# Shaping a minibinder against the ribonuclease P protein

The target is the protein component of ribonuclease P, the enzyme that trims precursor tRNAs, from a gammaproteobacterium.

Target sequence: MLTGRFTRQQRLTQASDFQNVFANPCVKQGDASMLLLGKKNNQETARLGLAVAKKQLKLAVSRNRFKRLTRESFRQHLNVIKGFDIVVVARSGALRKTNQELLELLSKNWHILSKKCEN

The binder is a helical protein of 91 residues.

Starting sequence: MSELEKIYEKKLEKIEDKSKDDDKALEVMSKKYDKSPNKKVAGLVMSAYIMFEDDEEEGVKLLAEEMEKFDEKEKEEVLKMLEDMIKELEE

The two are predicted to dock like this:
């Protein structure tokens, strides 16, 4: 669960927000590196929730790397994903990928989400 | 902690413990989620488990609090999904 003081416009921070995405998805996308679920929101903004559990990524540096890359990619794709609440779940396969590979995968997944959630 | 919360905790612990590979339980859970006709139930189970992997008390709390809002059929479906997870991971 992510912690800290919130930029609510861009973060899903409460357990109920997290569960709401899972109960009402327009898309579920992923592979061995990550799992993404998304739903439409009623806003002009995108919101991101991160689930980066110790069981998946045991080293703090690995968890922080995943969070940083995901937030960076999210920020760079706001025009593609605005209007969606998105949860990204880290999976252990991310350990075997370079930063560039993860950024490419994230970029691909944002566009897939946008296309599948257009309707 | 209520008796129901202890039951939920034990089931989530079994699922996590039977996942010898860190990713196996999440993989099985994701597949059951995809096949479920009722994402209200499957979504709660999946989100509670994902949260449980990071913070056991928060995962149990989410499951218990949302279950209180469910009708009896929905509660039975949650428990069935948890039991099905346990059985499948034993294979």
């Amino acid at each position: 669960m992510l912690t800290g003081r919130f930029t609510r416009q861009q973060r899903l921070t409460q357990a109920s927000d997290f569960q709401n995405v899972f109960a009402n998805p327009c898309v579920k996308q992923g592979d061995a590196s990550m799992l993404l679920l998304g739903k439409k929101n009623n806003q002009e903004t995108a919101r991101l929730g991160l689930a980066v559990a110790k069981k998946q990524l045991k080293l703090a540096v690995s968890r922080n790397r995943f969070k940083r890359l995901t937030r960076e990619s999210f920020r760079q794709h706001l025009n593609v994903i605005k209007g969606f609440d998105i949860v990204v779940v880290a999976r252990s396969g991310a350990l075997r990928k370079t930063n560039q590979e993860l950024l490419e995968l994230l970029s691909k997944n944002w566009h897939i989400l946008s296309k599948k959630c257009e309707n | 902690m209520s008796e129901l919360e202890k039951i939920y905790e034990k089931k989530l612990e079994k699922i996590e413990d039977k996942s010898k590979d860190d990713d196996k339980a999440l993989e099985v859970m994701s597949k059951k989620y995809d096949k479920s006709p009722n994402k209200k139930v499957a979504g709660l189970v999946m989100s509670a488990y994902i949260m449980f992997e990071d913070d056991e008390e928060e995962g149990v709390k989410l499951l218990a609090e949302e279950m209180e809002k469910f009708d009896e059929k929905e509660k039975e479906e949650v428990l069935k999904m948890l039991e099905d997870m346990i059985k499948e991971l034993e294979e």

The target's site includes a helical stretch bearing A15, F18, Q19, F22 and A23, strands contributing K28, L35, L37 and V89, and loops carrying A53, K55, Q56 and R91. It thus combines a hydrophobic patch with several positive charges.

All structures and binding effects here are computed, and none has been tested by experiment. Each design is compared with the parent sequence, the best one so far, and every substitution is in the binder.

## E27->M and K39->E

Binder E27, in helix 2, forms a salt bridge with target R91, while K39, in helix 3, rests against target A23 and P25. What happens when the first loses its charge and the second has its charge reversed?

The predicted loss is large, and no reliable complex emerges. Methionine cannot replace the salt bridge, which may matter, but either substitution could be responsible.

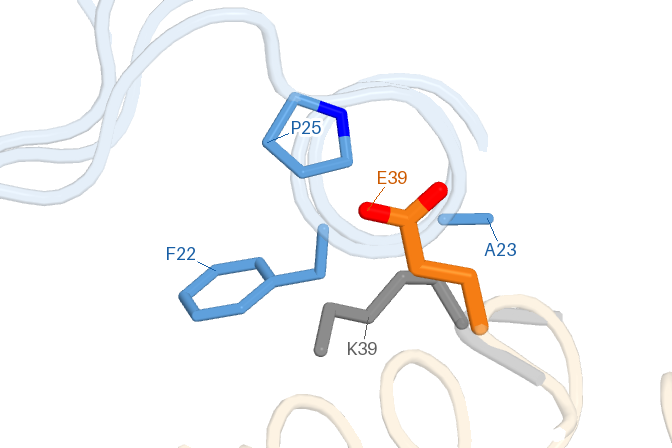
K39->E, laid onto the parent's pose near target F22, A23 and P25, with the old side chain gray, the new one orange and target residues blue. These views use one predicted model apiece and draw its polar contacts as dashes; the description keeps to bonds found in a majority of the models.

## M46->I

Binder M46, in helix 3, lies against target F22. Can another hydrophobic residue of similar size do its job?

This substitution alone is predicted to impair binding severely, leaving the binder's placement uncertain. Isoleucine branches next to the backbone and may fit beside the aromatic ring less easily than flexible methionine.

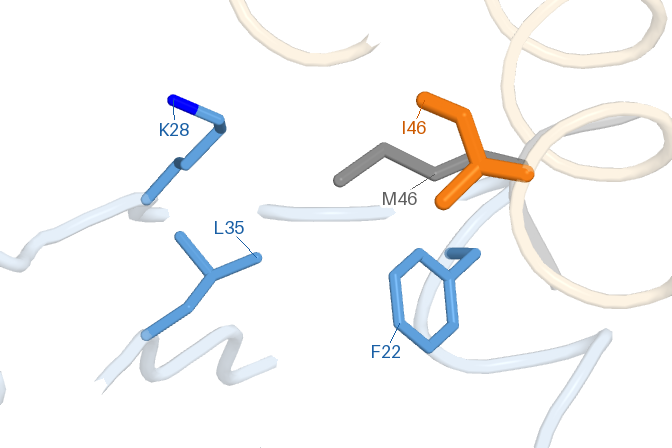
M46->I, overlaid on the parent's pose with target F22, K28 and L35.

## D23->E and Y49->R

In helix 2, binder D23 pairs with target R91, and in helix 3, Y49 grazes target K55. How does a longer acid fare alongside a new arginine?

The predicted effect is strongly negative, with no trustworthy arrangement to inspect. Arginine might repel target K55, or the longer acid might misalign with R91.

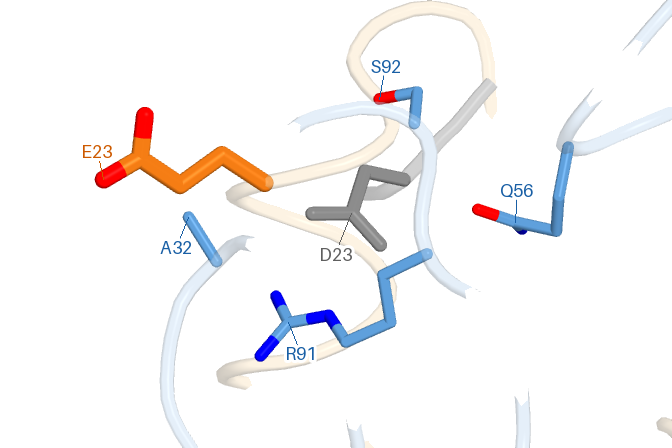
D23->E, overlaid on the parent's pose with target A32, Q56, R91 and S92.

## G43->F

Binder G43, in helix 3, makes only glancing contact with target F22 and A23. Is there room for an aromatic ring?

The substitution is predicted to destabilize the complex greatly, and the model finds no dependable docking. Glycine probably lets the two helices approach too closely to admit a bulky side chain.

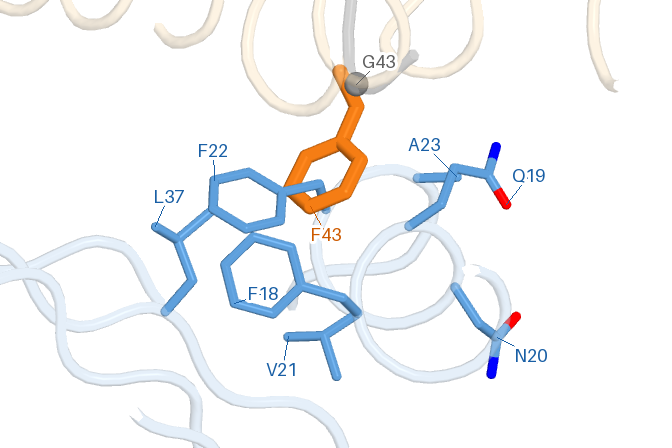
G43->F, overlaid on the parent's pose with target F18 through A23 and L37.

## L26->V and D54->P

Binder L26, in helix 2, leans on target R91, and D54, at the end of helix 3, meets target A53. What do valine and proline bring?

They bring a large predicted loss. V26 still reaches target R91, but P54 has no consistent partner. Although backbone hydrogen bonds to target Q19 and K55 appear, binder D22 loses its bonds to target Q56 and K58. Proline may distort the helix end, though valine could contribute too.

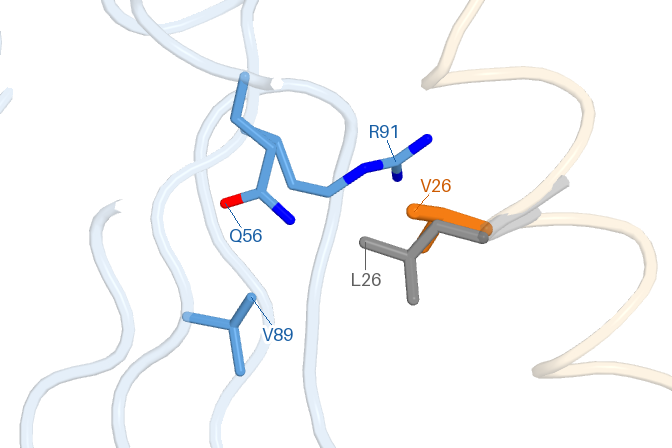
L26->V with target Q56, V89 and R91.

## D22->P and S30->E

Binder D22, in the loop before helix 2, forms salt bridges with target K55 and K58 and a backbone hydrogen bond with Q56. Binder S30, within that helix, hydrogen-bonds to target K28. What follows from removing one acid and adding another?

The pair is predicted to improve binding, and this design becomes the parent sequence. P22 keeps the backbone bond and nestles against target K55, Q56 and S92, while E30 forms a salt bridge with target K28. A stiffer loop and a new charge pair could both help, and their shares cannot be separated.

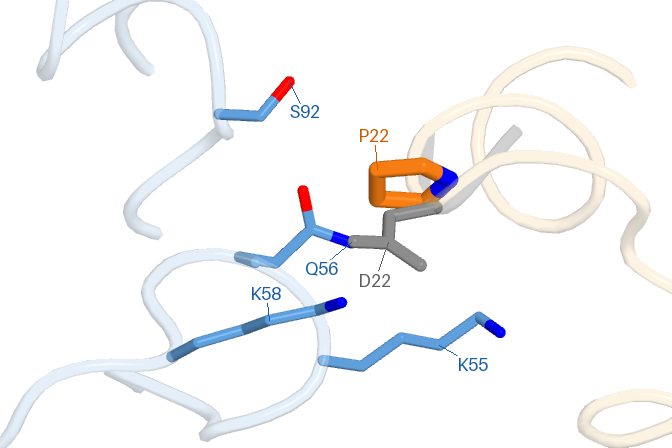
D22->P with target K55, Q56, K58 and S92.

## L26->S and Y33->I

Binder L26 now just brushes target Q56. Further along helix 2, Y33 sits against target F22 and K28 and hydrogen-bonds to the F22 backbone. Will smaller residues serve?

A large loss is predicted, and the complex cannot be modeled with confidence. Isoleucine lacks tyrosine's ring and hydroxyl, a plausible cause, although serine also removes hydrophobic bulk.

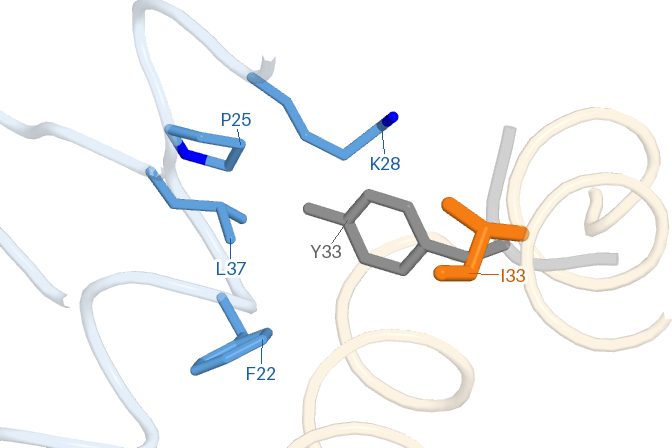
Y33->I, overlaid on the parent's pose with target F22, P25, K28 and L37.

## K32->Y

Binder K32, in helix 2, has no lasting contact with the target. Does its identity matter?

The predicted effect is negative. Y32 also stays clear of the target, yet salt bridges shift: target R91 trades binder E27 for E30, and binder E16 pairs with target K55. These contacts do not clearly explain the result.

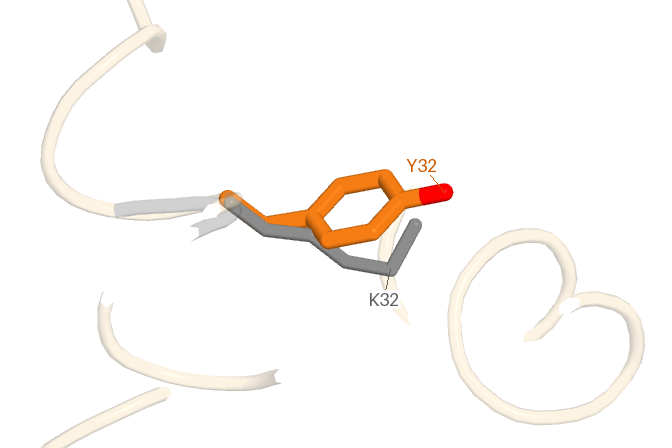
K32->Y, with no target residue close enough to draw.

## P22->G

Binder P22 touches target K55, Q56 and S92 and bonds to Q56 through its backbone. What if the loop carries glycine instead?

Glycine is predicted to impair binding. The backbone bond survives, but the ring's contacts disappear, as does the salt bridge from binder D23 to target R91. Proline's surface and rigidity probably both help seat this loop.

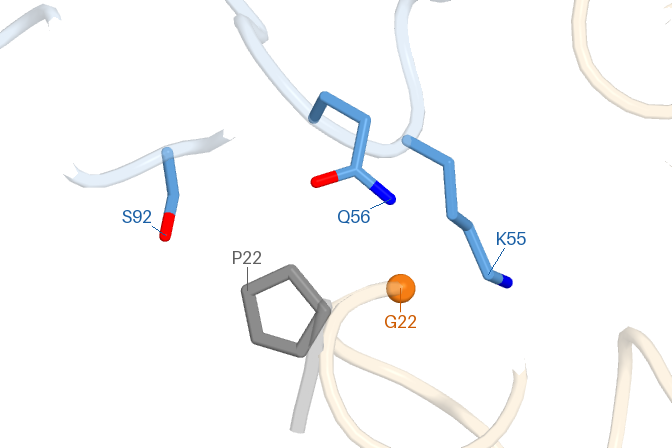
P22->G with target K55, Q56 and S92.

## D54->M

In the parent sequence, binder D54 only skims target L50, A51, V52 and A53. How does a longer, uncharged side chain do here?

The result is a predicted gain, and M54 is carried forward. It settles against target A51, V52 and A53, a nonpolar stretch that likely suits methionine better than a charged group. Elsewhere, binder D23 gives up its salt bridge to target R91 but rests against that residue and hydrogen-bonds to the target's S92 backbone.

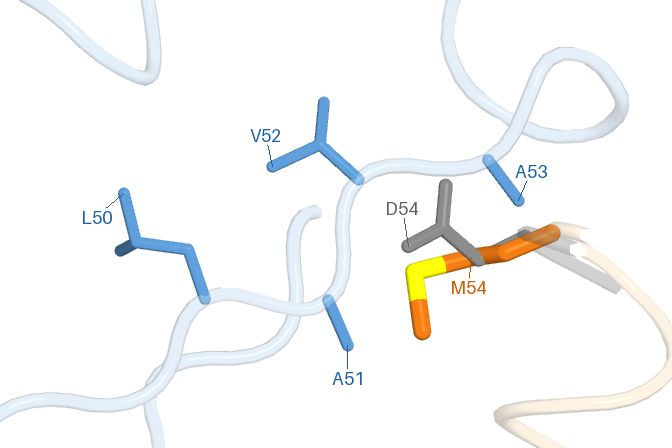
D54->M with target L50, A51, V52 and A53.

## E16->Q

Binder E16, in helix 1, lies against target K55 and shares a backbone hydrogen bond with it. Is the negative charge needed?

Predicted binding is essentially unchanged, so the parent sequence stays. Q16 retains the backbone bond, which suggests that charge matters little here.

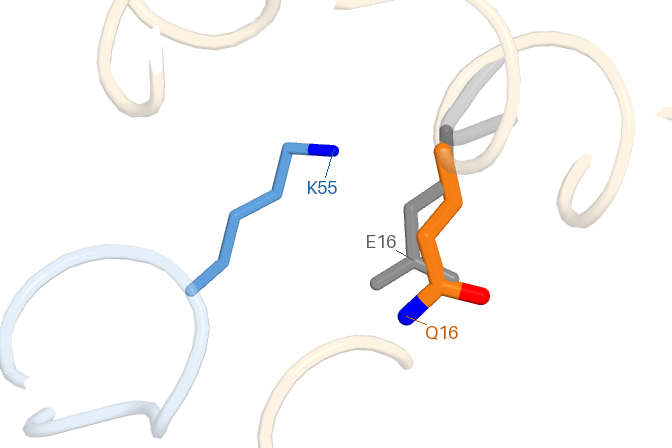
E16->Q with target K55.

## Y33->Q and D34->T

Binder Y33 contacts target F22, K28 and L37, and its neighbor D34 forms a salt bridge with target K28. Can neutral polar residues stand in for both?

They are predicted to destabilize the complex substantially. Both hydrogen-bond to target K28, and Q33 keeps the bond to the target's F22 backbone. However, the ring's packing is gone, along with the salt bridges from binder positions 30 and 34 to K28. Hydrogen bonds alone seem a poor exchange.

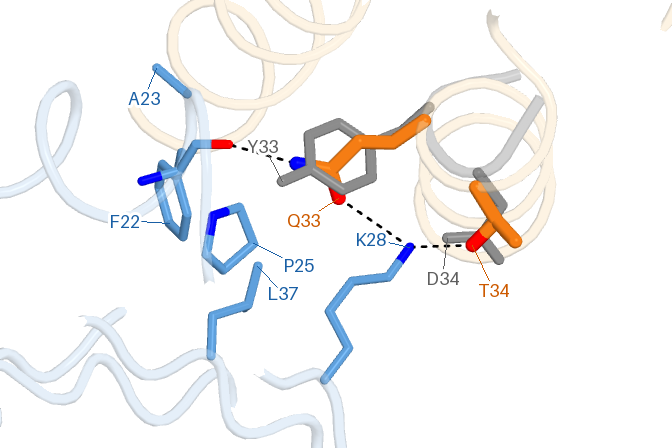
Y33->Q and D34->T with target F22, A23, P25, K28 and L37.

## S19->E and M46->Y

Binder S19, in a loop, lightly touches target K55, while M46 lies against target F22. What comes of offering an acid to the lysine and a ring to the phenylalanine?

The predicted effect is negative. E19 finds no stable partner, and although Y46 reaches target F22 and L35, binder D23 loses its hold on target R91 and the S92 backbone. The bulkier ring may nudge helix 2, but its role is not isolated.

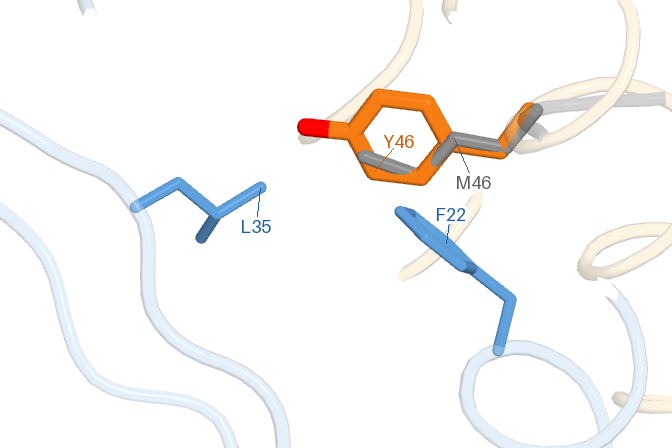
M46->Y with target F22 and L35.

## K39->F and M46->I

Binder K39 now sits at the fringe of target F22 and A23, with M46 still against F22. How does isoleucine fare with a new aromatic residue nearby?

This design shows a predicted loss. F39 meets target A23 and P25, and I46 keeps contact with F22, but binder E30 and E53 lose packing against target K28 and K55, respectively. Isoleucine remains a suspect, and since the parent sequence has changed since its earlier appearance, phenylalanine cannot be credited with softening the loss.

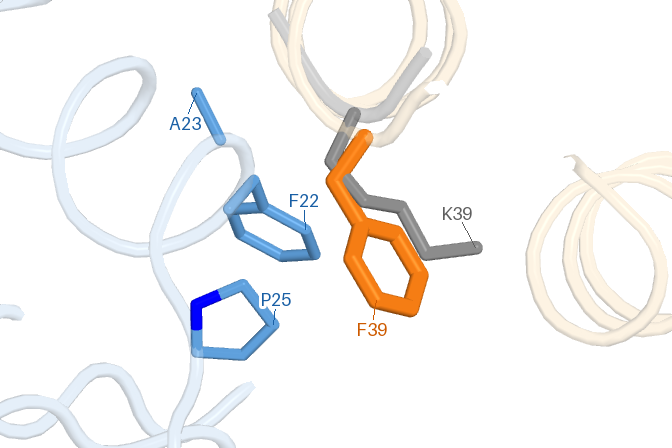
K39->F with target F22, A23 and P25.

## D34->N and Y49->N

Binder D34 pairs with target K28, and Y49 has marginal contact with target K55. What does asparagine do at both positions?

The pair is predicted to impair binding. N34 makes a hydrogen bond in place of the salt bridge, N49 falls out of contact, and binder E53 loses its hydrogen bond to target Q56. Weaker attraction to K28 is one possible cause, and removal of the tyrosine is another.

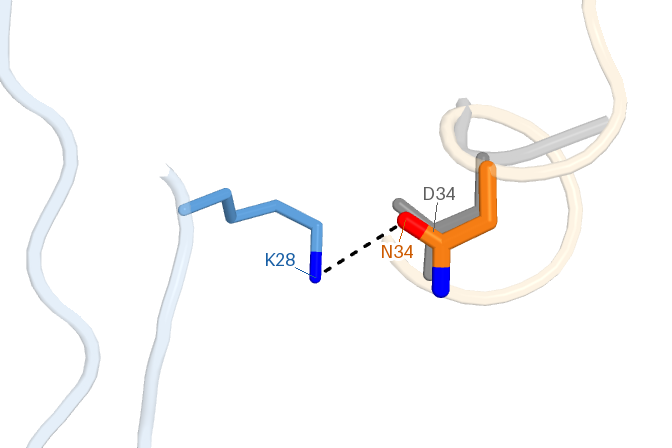
D34->N with target K28.

## E16->Q and E30->D

Binder E16 contacts target K55, and E30 both lies along target K28 and forms a salt bridge with it. What happens when one acid is neutralized and the other shortened?

The predicted effect is neutral, and neither substitution is kept. Q16 holds its backbone bond and D30 preserves the salt bridge, though binder Y33 loses some packing. At position 30, charge appears to matter more than length.

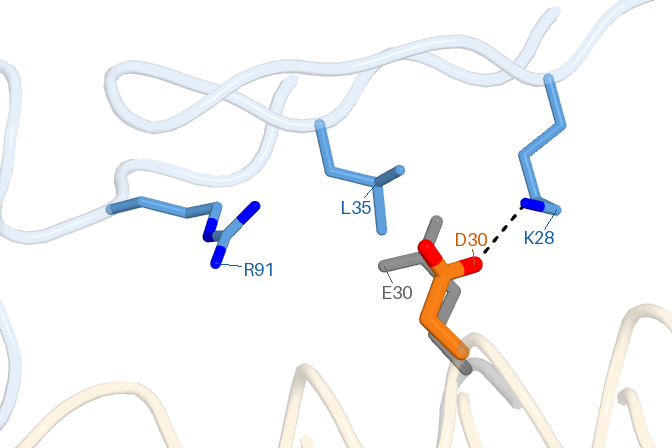
E30->D with target K28, L35 and R91.

## E30->R and K40->R

Binder E30 pairs with target K28, while K40, in helix 3, just reaches target Q19 and A23. How are two arginines received?

They are predicted to destabilize the complex sharply, and no credible binding mode remains. R30 would put a positive charge near target K28 and R91, making repulsion a likelier cause than the conservative substitution at position 40.

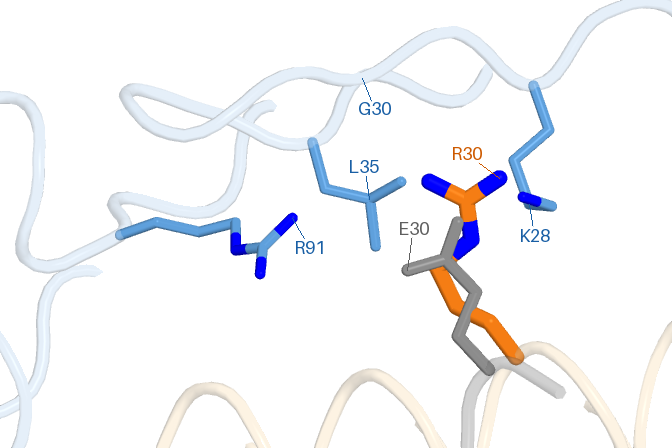
E30->R, overlaid on the parent's pose with target K28, G30, L35 and R91.

## S19->A and D34->F

Binder S19 skims target K55, and D34 makes its salt bridge with target K28. Can nonpolar residues take over?

A large predicted loss follows. A19 makes no persistent contact. F34 lies against target K28 and L37, but binder Y33 loses contact with K28, and binder D23 and E27 lose interactions with target R91. The new ring may crowd helix 2 while removing a useful charge, though alanine's share is unknown.

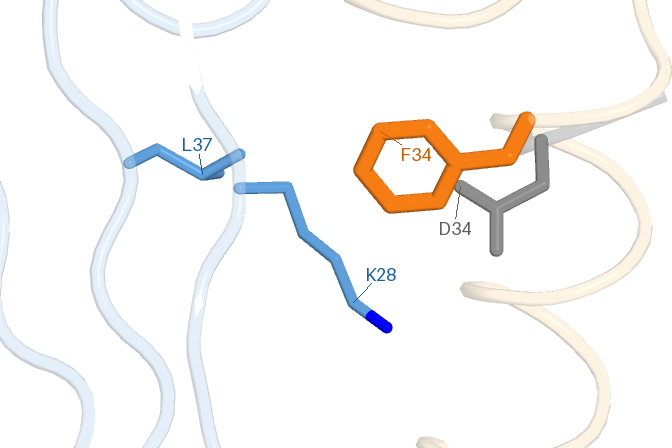
D34->F with target K28 and L37.

## What this target asks of a binder

The best design carries D22->P, S30->E and D54->M. It shows a large predicted gain over the start, with a confidently modeled interface.

Final sequence: MSELEKIYEKKLEKIEDKSKDPDKALEVMEKKYDKSPNKKVAGLVMSAYIMFEMDEEEGVKLLAEEMEKFDEKEKEEVLKMLEDMIKELEE

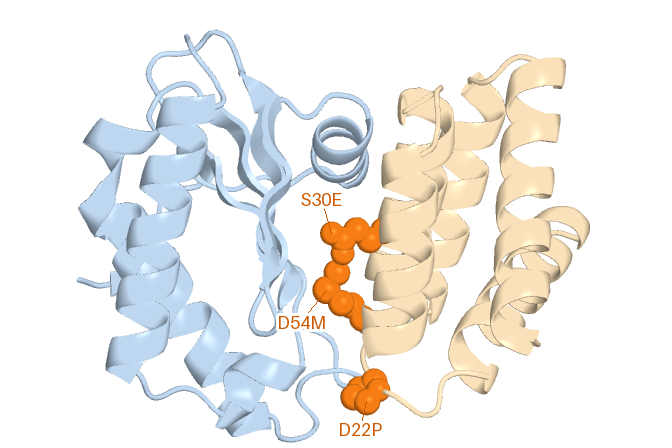
The whole final complex, with the target pale blue, the binder pale orange and side chains that differ from the start as orange spheres.

The predictions favor a close hydrophobic fit flanked by acids. Binder Y33, M46, S47 and I50 gather around target F22, with tyrosine supplying both a ring and a hydrogen bond, and flexible methionine preferred at 46. Binder M54 covers target A51 through A53. Binder M51 and L62 meet the helix bearing target A15, although they, like S47 and I50, are never varied.

Among the polar contacts, the models favor acids at binder positions 30 and 34 facing target K28, and retain D23 and E27 beside target R91. Near target K55 and Q56, proline at binder position 22 does better than glycine, while position 16 accepts glutamate or glutamine.

The predictions argue against bulk at binder G43, positive charge opposite target K28, and replacing binder Y33 or D34, though only the first is tested alone. They also counsel care away from the interface, since even binder K32->Y brings a predicted loss.